The binder, a nanobody, covered a patch on a putative quinol monooxygenase from an unclassified Rhizobium, where a helix ran through a short loop into a strand, with a second strand and loop nearby. Every structure and binding outcome here came from prediction, and nothing was measured.

Target sequence, possibly a single domain: MLMVTGTVRLMDGDATAFAADLDSLASAARGRPGNLFFSAEVHDGDVAGFCVVELWRDQPSLSGHLAARDTADFIKRWGEKMIADIRKYDVVNERMLIDRQD

Starting nanobody: DVQLQESGGGLVQAGGSLRLSCAASGSTLSNHDVGWWRQAPGKEREFVARILMNLFTILADSVKGRFTISIDSAENTLALQMNRLKPEDTAVYYCFAGRRREYWGQGTQVTVSS

Predicted complex (target, then binder):
């Protein structure tokens, strides 16, 4: 299972349009094969910056999203002015937040 | 802190080629969104090329098909291969690396004579 998390921000330009396009991409991603979770929310105090959290079943599922037409269109539109600090992590041993000591 | 140093600029005839290089120290370039901008005399700085998230290559329309951007991970350098150069490509070219902070090189002059 892969976790993808970090921030994206816009150096300049139309922050409202960027937010709308990012929300549309997140909605599309949630319907994609192998997506387990996708959230893109305004980073605290930054109208042009977003915190992103994604969970993907496997690398082929994530690669499918990264190669998708809507992802490519988003990168084409915003890539000149966008800064992405996003990392991929292999995650294992999912369990409840609190460990029981029984 | 990241330090960026451009090289490979110079004078070239129209139709010729140049390869710009940007050496980075203080961090690994493949961990940054990297790119090239340029500024001609009396004009604003303009976008040339980027690599985002170590995957997505974006080129300005004016340079598509002529310029190629790449990272050499072994040398920790960003390269811009410029082919079929035109007088309109004459500018100072700046290397860029961005993550939490934005870092710029000091620039290298490219002059294309007709």
């Amino acid at each position: 299972m892969l976790m993808v998390t970090g921030t994206v921000r816009l150096m300049d330009g139309d922050a409202t349009a960027f937010a709308a396009d990012l929300d549309s991409l997140a909605s599309a991603a949630r319907g994609r094969p192998g997506n387990l979770f996708f959230s893109a929310e305004v980073h605290d105090g930054d109208v042009a910056g977003f915190c992103v959290v994604e969970l993907w079943r496997d690398q082929p599922s994530l690669s499918g999203h990264l190669a998708a037409r809507d992802t490519a269109d988003f990168i084409k539109r915003w890539g000149e002015k966008m800064i992405a600090d996003i990392r991929k992590y292999d995650v294992v041993n999912e369990r409840m937040l609190i460990d029981r000591q029984d | 802190d990241v330090q960026l140093q451009e090289s490979g600029g110079g004078l070239v005839q129209a139709g010729g080629s140049l390869r710009l290089s940007c050496a980075a120290s203080g961090s690994t370039l493949s961990n940054h969104d990297v790119g090239w901008w340029r500024q001609a005399p009396g004009k604003e700085r303009e976008f040339v090329a980027r690599i985002l998230m170590n995957l997505f290559t974006i080129l300005a329309d004016s340079v598509k098909g002529r310029f190629t951007i790449s990272i050499d991970s072994a040398e920790n350098t960003l390269a811009l291969q410029m082919n079929r150069l035109k007088p309109e490509d004459t500018a100072v070219y700046y290397c860029f690396a961005g993550r939490r902070r934005e870092y710029w090189g000091q620039g290298t002059q490219v002059t294309v004579s007709s």

Residues were numbered sequentially along each chain, without an antibody scheme. At the start, the binder's CDR2 lay over the target's helix residues Ile75 and Gly79 and the loop at Glu80. CDR1 met strand residues Ala84 and Arg87, while CDR3 reached Arg9, Met11, Ile83, Asp85 and Arg87. Each round was compared with the reference, the best design up to that point, and its swaps were dropped unless the variant became the new reference.

## Round 1: Leu55

The CDR2 swap p.Leu55Glu was predicted to boost binding, and the variant became the reference. Neither leucine nor glutamate kept a lasting contact with the target, so the contacts did not explain the gain. A charged side chain may simply have suited a position outside the interface.

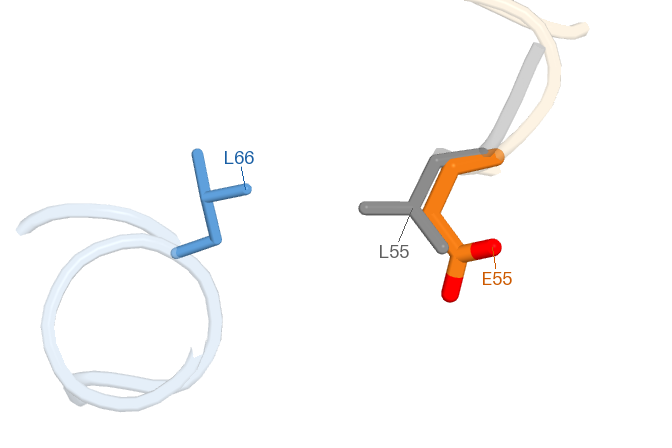
The binder's p.Leu55Glu swap with target Leu66, showing the old side chain in gray, the new one in orange and the target in blue. Throughout, dashed lines are the polar contacts of just the one model drawn; the text goes by what most predictions agree on, which may be fewer bonds.

## Round 2: Ile58

Also in CDR2, p.Ile58Val was predicted to diminish binding. Isoleucine had rested against target Ile75 and Gly79, whereas valine only grazed them. Being one carbon shorter, it probably left the helix less well covered.

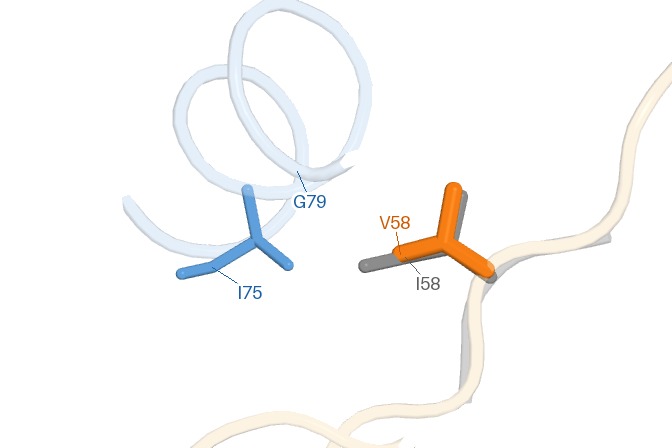
Binder p.Ile58Val with target Ile75 and Gly79.

## Round 3: Leu52

With p.Leu52Thr in CDR2, binding was predicted to diminish sharply. Leucine had lain against target Gly79, and the variant could not be placed reliably on the target. Glycine leaves a helix surface open for a neighbor to cover, and the shorter, more polar threonine may have done that poorly.

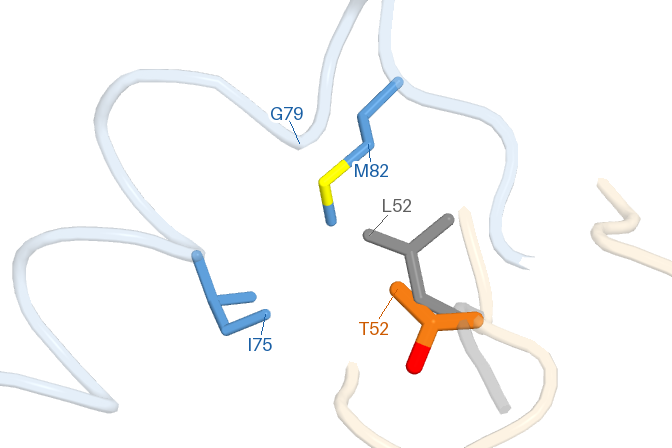
The p.Leu52Thr variant laid onto the earlier design's pose, with target Ile75, Gly79 and Met82.

## Round 4: Arg50 and Gly98

Together, p.Arg50Asn in CDR2 and p.Gly98Asp in CDR3 were predicted to diminish binding greatly, and no dependable pose emerged. Arginine had hydrogen-bonded to the backbone of target Gly79, Glu80 and Met82 while leaning on Glu80, a span asparagine was unlikely to match. Glycine had brushed target Ile83, where aspartate would add bulk and charge beside a nonpolar group. Either swap could have been responsible.

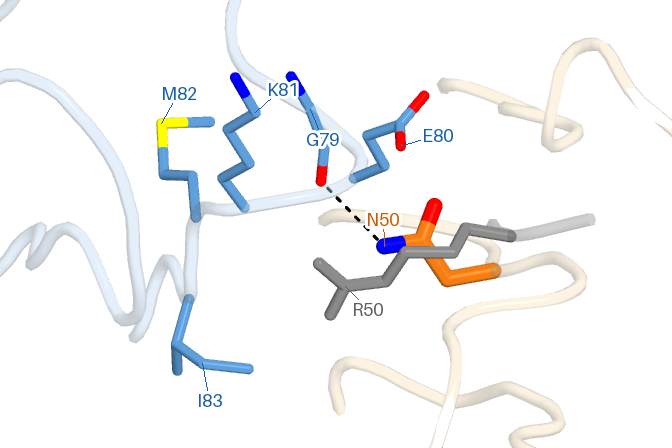
Binder p.Arg50Asn with target Gly79, Glu80, Lys81, Met82 and Ile83.

## Round 5: Asp33

The CDR1 swap p.Asp33Val was predicted to diminish binding severely. Aspartate had sat against target Ala84 and hydrogen-bonded to its backbone. Valine's side chain cannot form that bond, which may explain why the variant's placement became uncertain.

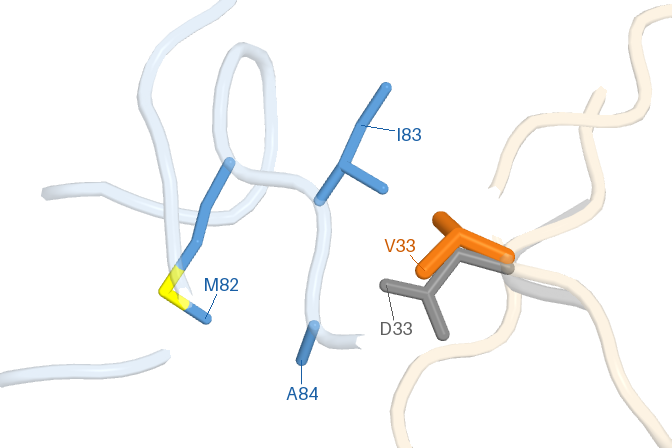
The p.Asp33Val variant laid onto the earlier design's pose, with target Met82, Ile83 and Ala84.

## Round 6: Arg99

In CDR3, p.Arg99Phe was predicted to diminish binding by a wide margin. Arginine had formed a salt bridge with target Asp85 and a backbone hydrogen bond to target Arg9, despite lying near the like-charged Arg87. Phenylalanine pressed against Asp85 and Arg87 but made neither polar link, and binder Leu52 shifted from target Gly79 to Ile75. Removing the repulsion apparently did not repay these losses.

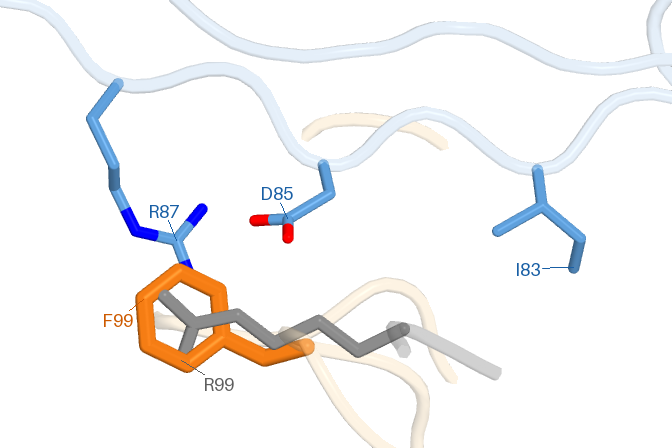
Binder p.Arg99Phe with target Ile83, Asp85 and Arg87.

## Round 7: Arg101 and Glu102

The CDR3 pair p.Arg101Lys and p.Glu102Arg was predicted to diminish binding steeply. Position 101 gave up only a faint touch on target Arg9. Position 102 traded its salt bridge to Arg9 and its contact with Met11 for a contact with Ile83, and binder Phe96 also left Met11. Charge reversal beside Arg9 seemed the likelier cause, though this round could not separate the swaps.

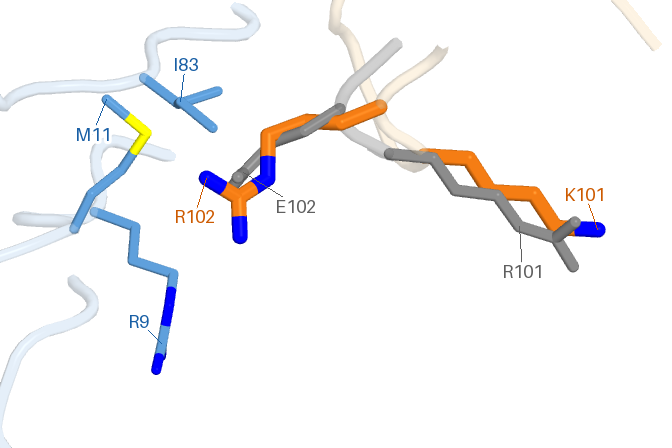
Binder p.Glu102Arg and p.Arg101Lys with target Arg9, Met11 and Ile83.

## Round 8: Arg99

For p.Arg99Met, binding was predicted to diminish greatly. Like phenylalanine, methionine lay against target Asp85 and Arg87 without the salt bridge or the backbone bond to Arg9. Binder Arg100 lost its own bridge to Asp85 too. Since ring and flexible chain fared alike, the missing positive charge was a plausible common cause.

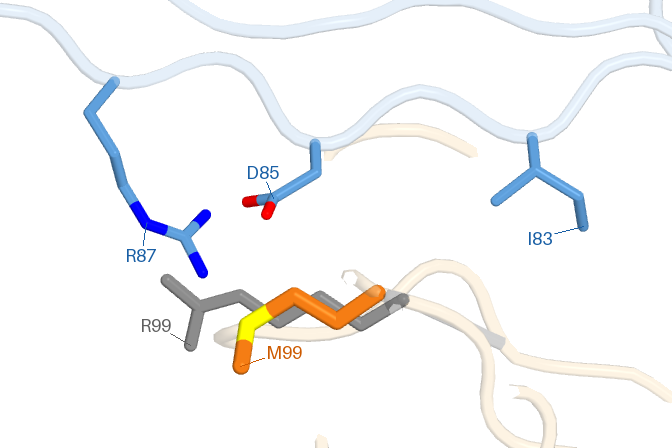
Binder p.Arg99Met with target Ile83, Asp85 and Arg87.

## Round 9: Leu52

The swap p.Leu52Ser was predicted to diminish binding drastically, and it left the pose unresolved. Serine, smaller even than threonine and also polar, presumably could not replace leucine's nonpolar cover over target Gly79.

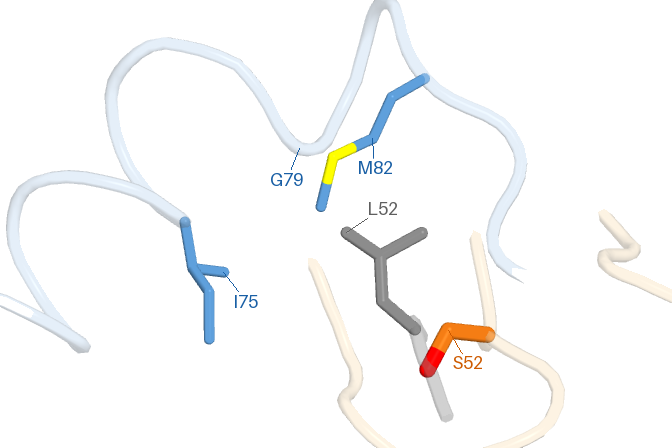
Binder p.Leu52Ser with target Ile75, Gly79 and Met82.

## Round 10: Glu102

On its own, p.Glu102Met was predicted to diminish binding. Methionine preserved the contact with target Met11 but could not pair with Arg9. This suggested that glutamate's charge contributed something beyond filling space.

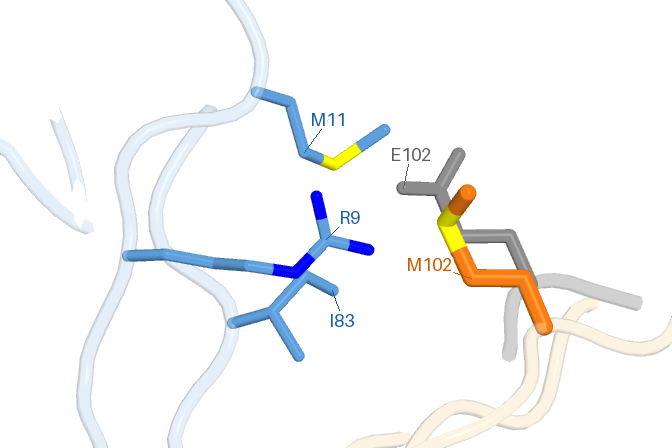
Binder p.Glu102Met with target Arg9, Met11 and Ile83.

## Round 11: Met53

Binding was predicted to diminish with p.Met53Leu in CDR2. Leucine kept methionine's contact with target Ala84 and added Ile86, but its neighbors rearranged. Binder Leu52 left target Gly79 for Ile75 and Met82, and binder Ile58 came off Ile75. The branched side chain may have disturbed the loop's seat on the helix, outweighing the added contacts.

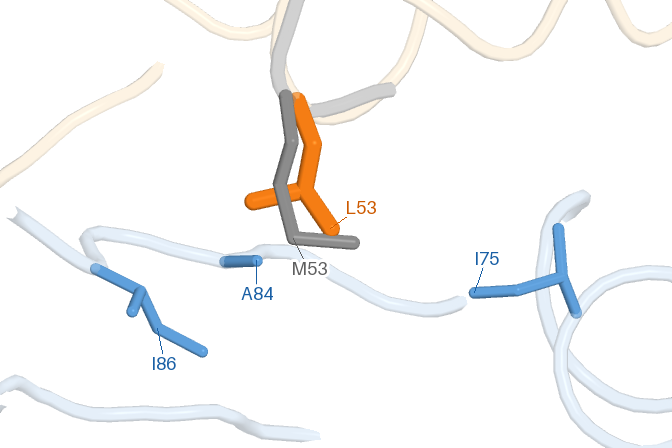
Binder p.Met53Leu with target Ile75, Ala84 and Ile86.

## Round 12: Asn31

In CDR1, p.Asn31Asp was predicted to boost binding, and it joined Glu55 in the new reference. Both residues hydrogen-bonded through their backbone to target Arg87, so no new contact accounted for the gain. A negative charge near that arginine may have helped at longer range, although no salt bridge appeared.

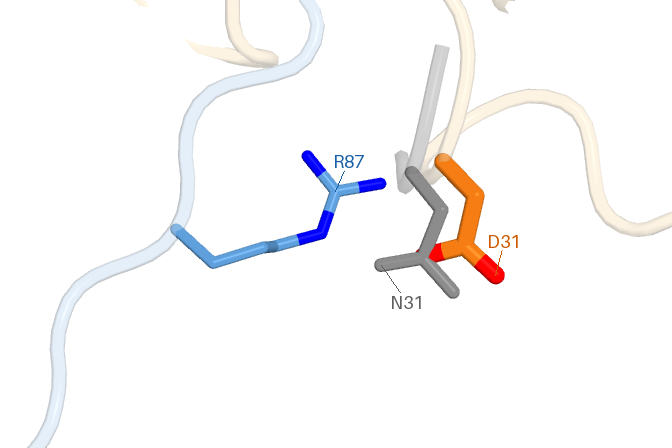
Binder p.Asn31Asp with target Arg87.

## Round 13: Asp33 and Arg50

Combining p.Asp33Ile with p.Arg50Asn was predicted to diminish binding heavily. Isoleucine settled against target Met82 and Ile83 in place of the hydrogen bond to Ala84, and asparagine held the backbone only at Gly79. The backbone bonds from binder Asp31 to target Arg87 and from binder Arg99 to target Arg9 also vanished. Nonpolar contact seemed a poor substitute for this network, though the cost could not be divided between the swaps.

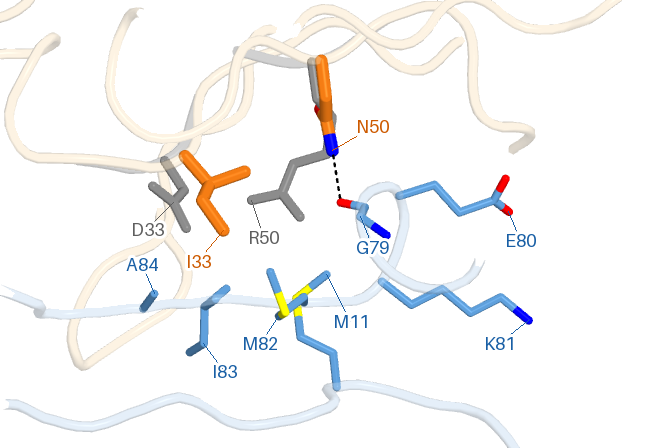
Binder p.Arg50Asn and p.Asp33Ile with target Met11, Gly79, Glu80, Lys81, Met82, Ile83 and Ala84.

## Round 14: Glu102

The swap p.Glu102Lys was predicted to diminish binding sharply. Lysine still touched target Met11 but lost Ile83 and the salt bridge to Arg9, and binder Arg99 lost its backbone bond to Arg9 as well. With neutral methionine costly and both lysine and the earlier arginine-containing pair far more so, the pattern fitted a preference for negative charge here.

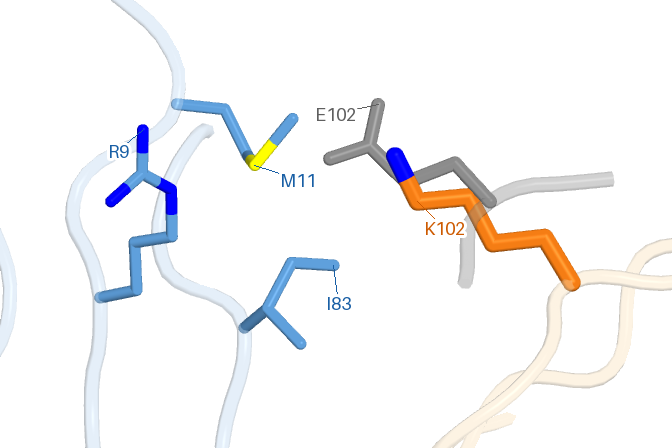
Binder p.Glu102Lys with target Arg9, Met11 and Ile83.

## Round 15: Arg101

With p.Arg101Phe, binding was predicted to stay about the same, and the reference stood. Both side chains merely skimmed target Arg9. Binder Arg100 lost its salt bridge to target Asp85 at no evident cost, hinting that this bridge mattered less than the one from Arg99.

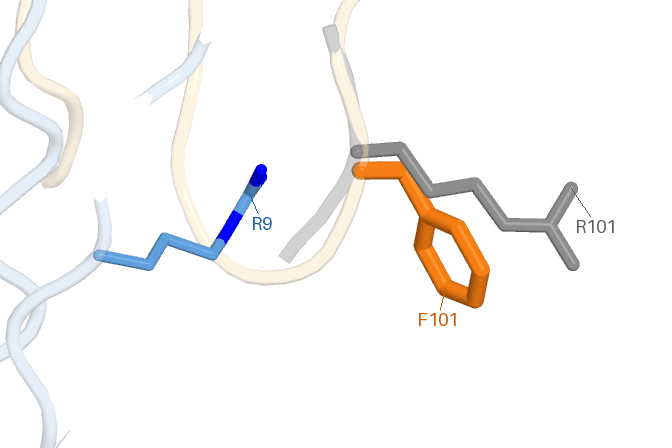
Binder p.Arg101Phe with target Arg9.

## Round 16: Phe56 and Phe96

Made together, p.Phe56Val in CDR2 and p.Phe96Gln in CDR3 were predicted to diminish binding greatly. Phe56 had rested on target Ile75, and Phe96 on target Met11 and Ile83. The variant had no trustworthy pose. Shrinking one nonpolar contact and making the other polar could both have contributed.

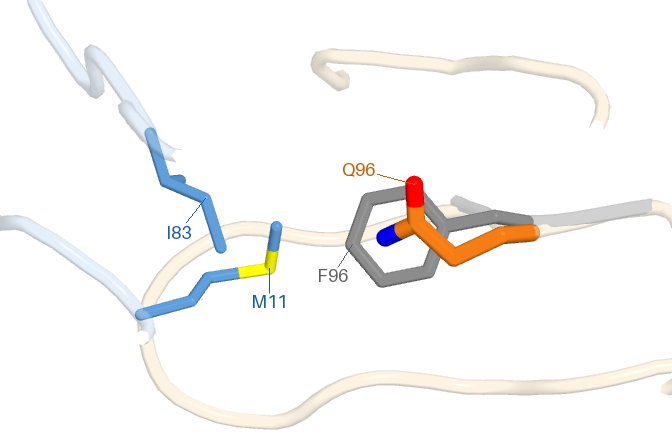
The p.Phe96Gln swap, with the variant laid onto the earlier design's pose, beside target Met11 and Ile83.

## Round 17: Phe96

Alone, p.Phe96Lys was predicted to diminish binding severely. Lysine held neither target Met11 nor Ile83. Target Arg9 lost its links to binder Arg99 and Glu102, and binder Leu52 slipped off target Gly79. The ring had probably anchored CDR3 on a nonpolar spot ill suited to lysine or glutamine.

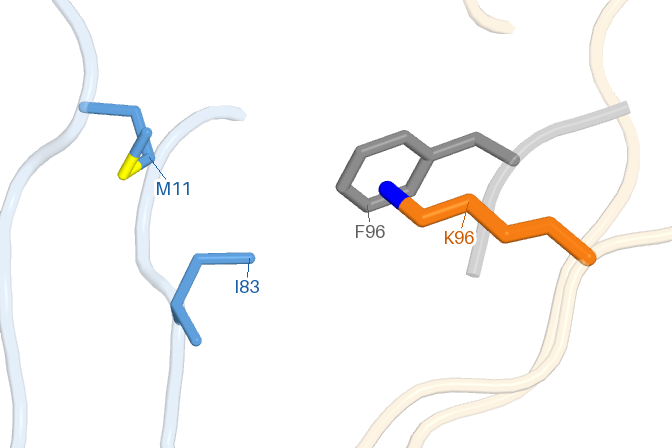
Binder p.Phe96Lys with target Met11 and Ile83.

## Round 18: Phe56 and Arg100

The pair p.Phe56Ile in CDR2 and p.Arg100Lys in CDR3 was predicted to boost binding, and both swaps entered the reference. Isoleucine maintained the nonpolar contact with target Ile75, and lysine the salt bridge to target Asp85. Each preserved the chemistry of its site, but the unchanged contacts did not reveal which one helped or why.

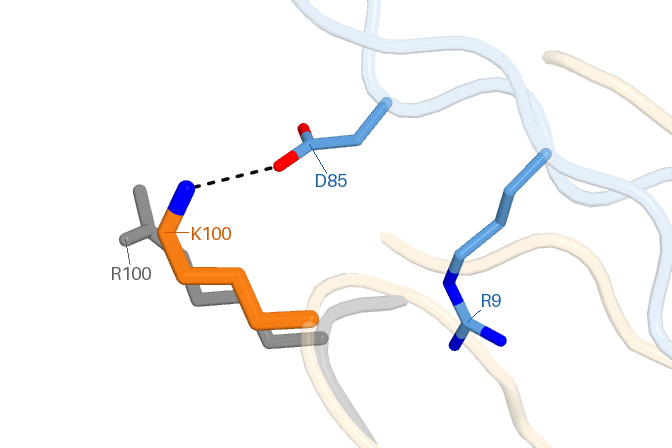
Binder p.Arg100Lys with target Arg9 and Asp85.

## Round 19: Leu52

The swap p.Leu52His was predicted to diminish binding by a large margin. Histidine lay against target Met82 instead of Gly79, and binder Glu102 lost touch with target Ile83. A polar ring thus fared poorly, as the small polar side chains had, suggesting that leucine's shape and nonpolar character both mattered.

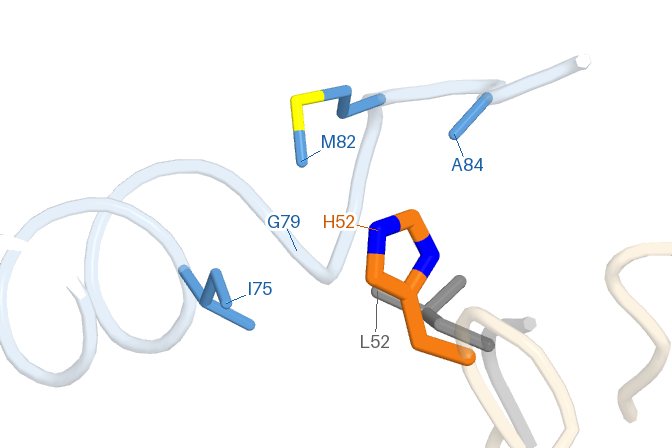
Binder p.Leu52His with target Ile75, Gly79, Met82 and Ala84.

## The resulting design

The best design was the reference from round 18, carrying p.Asn31Asp, p.Leu55Glu, p.Phe56Ile and p.Arg100Lys. Together these were predicted to boost binding greatly over the start, and the interface was modelled with confidence.

Final nanobody: DVQLQESGGGLVQAGGSLRLSCAASGSTLSDHDVGWWRQAPGKEREFVARILMNEITILADSVKGRFTISIDSAENTLALQMNRLKPEDTAVYYCFAGRKREYWGQGTQVTVSS

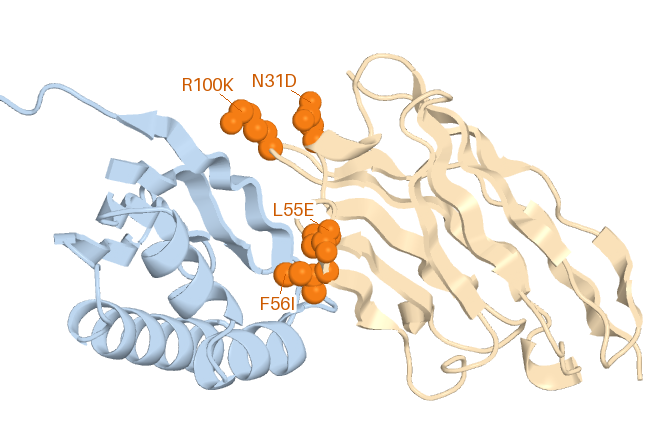
The whole final complex, with the target in pale blue, the binder in pale orange and side chains that differ from the start as orange spheres.

## What this target wants from a binder

The predictions favored nonpolar cover at two places. On the target's helix, binder Leu52 and Ile58 covered Gly79, and Ile56 met Ile75. At target Met11 and Ile83, binder Phe96 supplied an aromatic ring. Framework residues Trp104 and Phe47, never varied, rested on target Met11 and Glu80, respectively.

Between these places, the predictions favored polar side chains that could bond to the target's backbone: binder Asp33 at Ala84, and the long Arg50 at Gly79, Glu80 and Met82, although Arg50 was never changed alone. They also favored complementary charges, with binder Glu102 facing target Arg9, binder Arg99 and Lys100 facing target Asp85, and binder Asp31 near target Arg87. Binder position 55 did better with glutamate than leucine, and position 101 tolerated phenylalanine.

The predictions argued against polar residues at binder positions 52 and 96, nonpolar ones at 33 and 99, and a neutral or especially a positive one at 102. Even the modest changes to valine at 58 and leucine at 53 lowered predicted binding, and added contacts did not compensate when existing ones were displaced.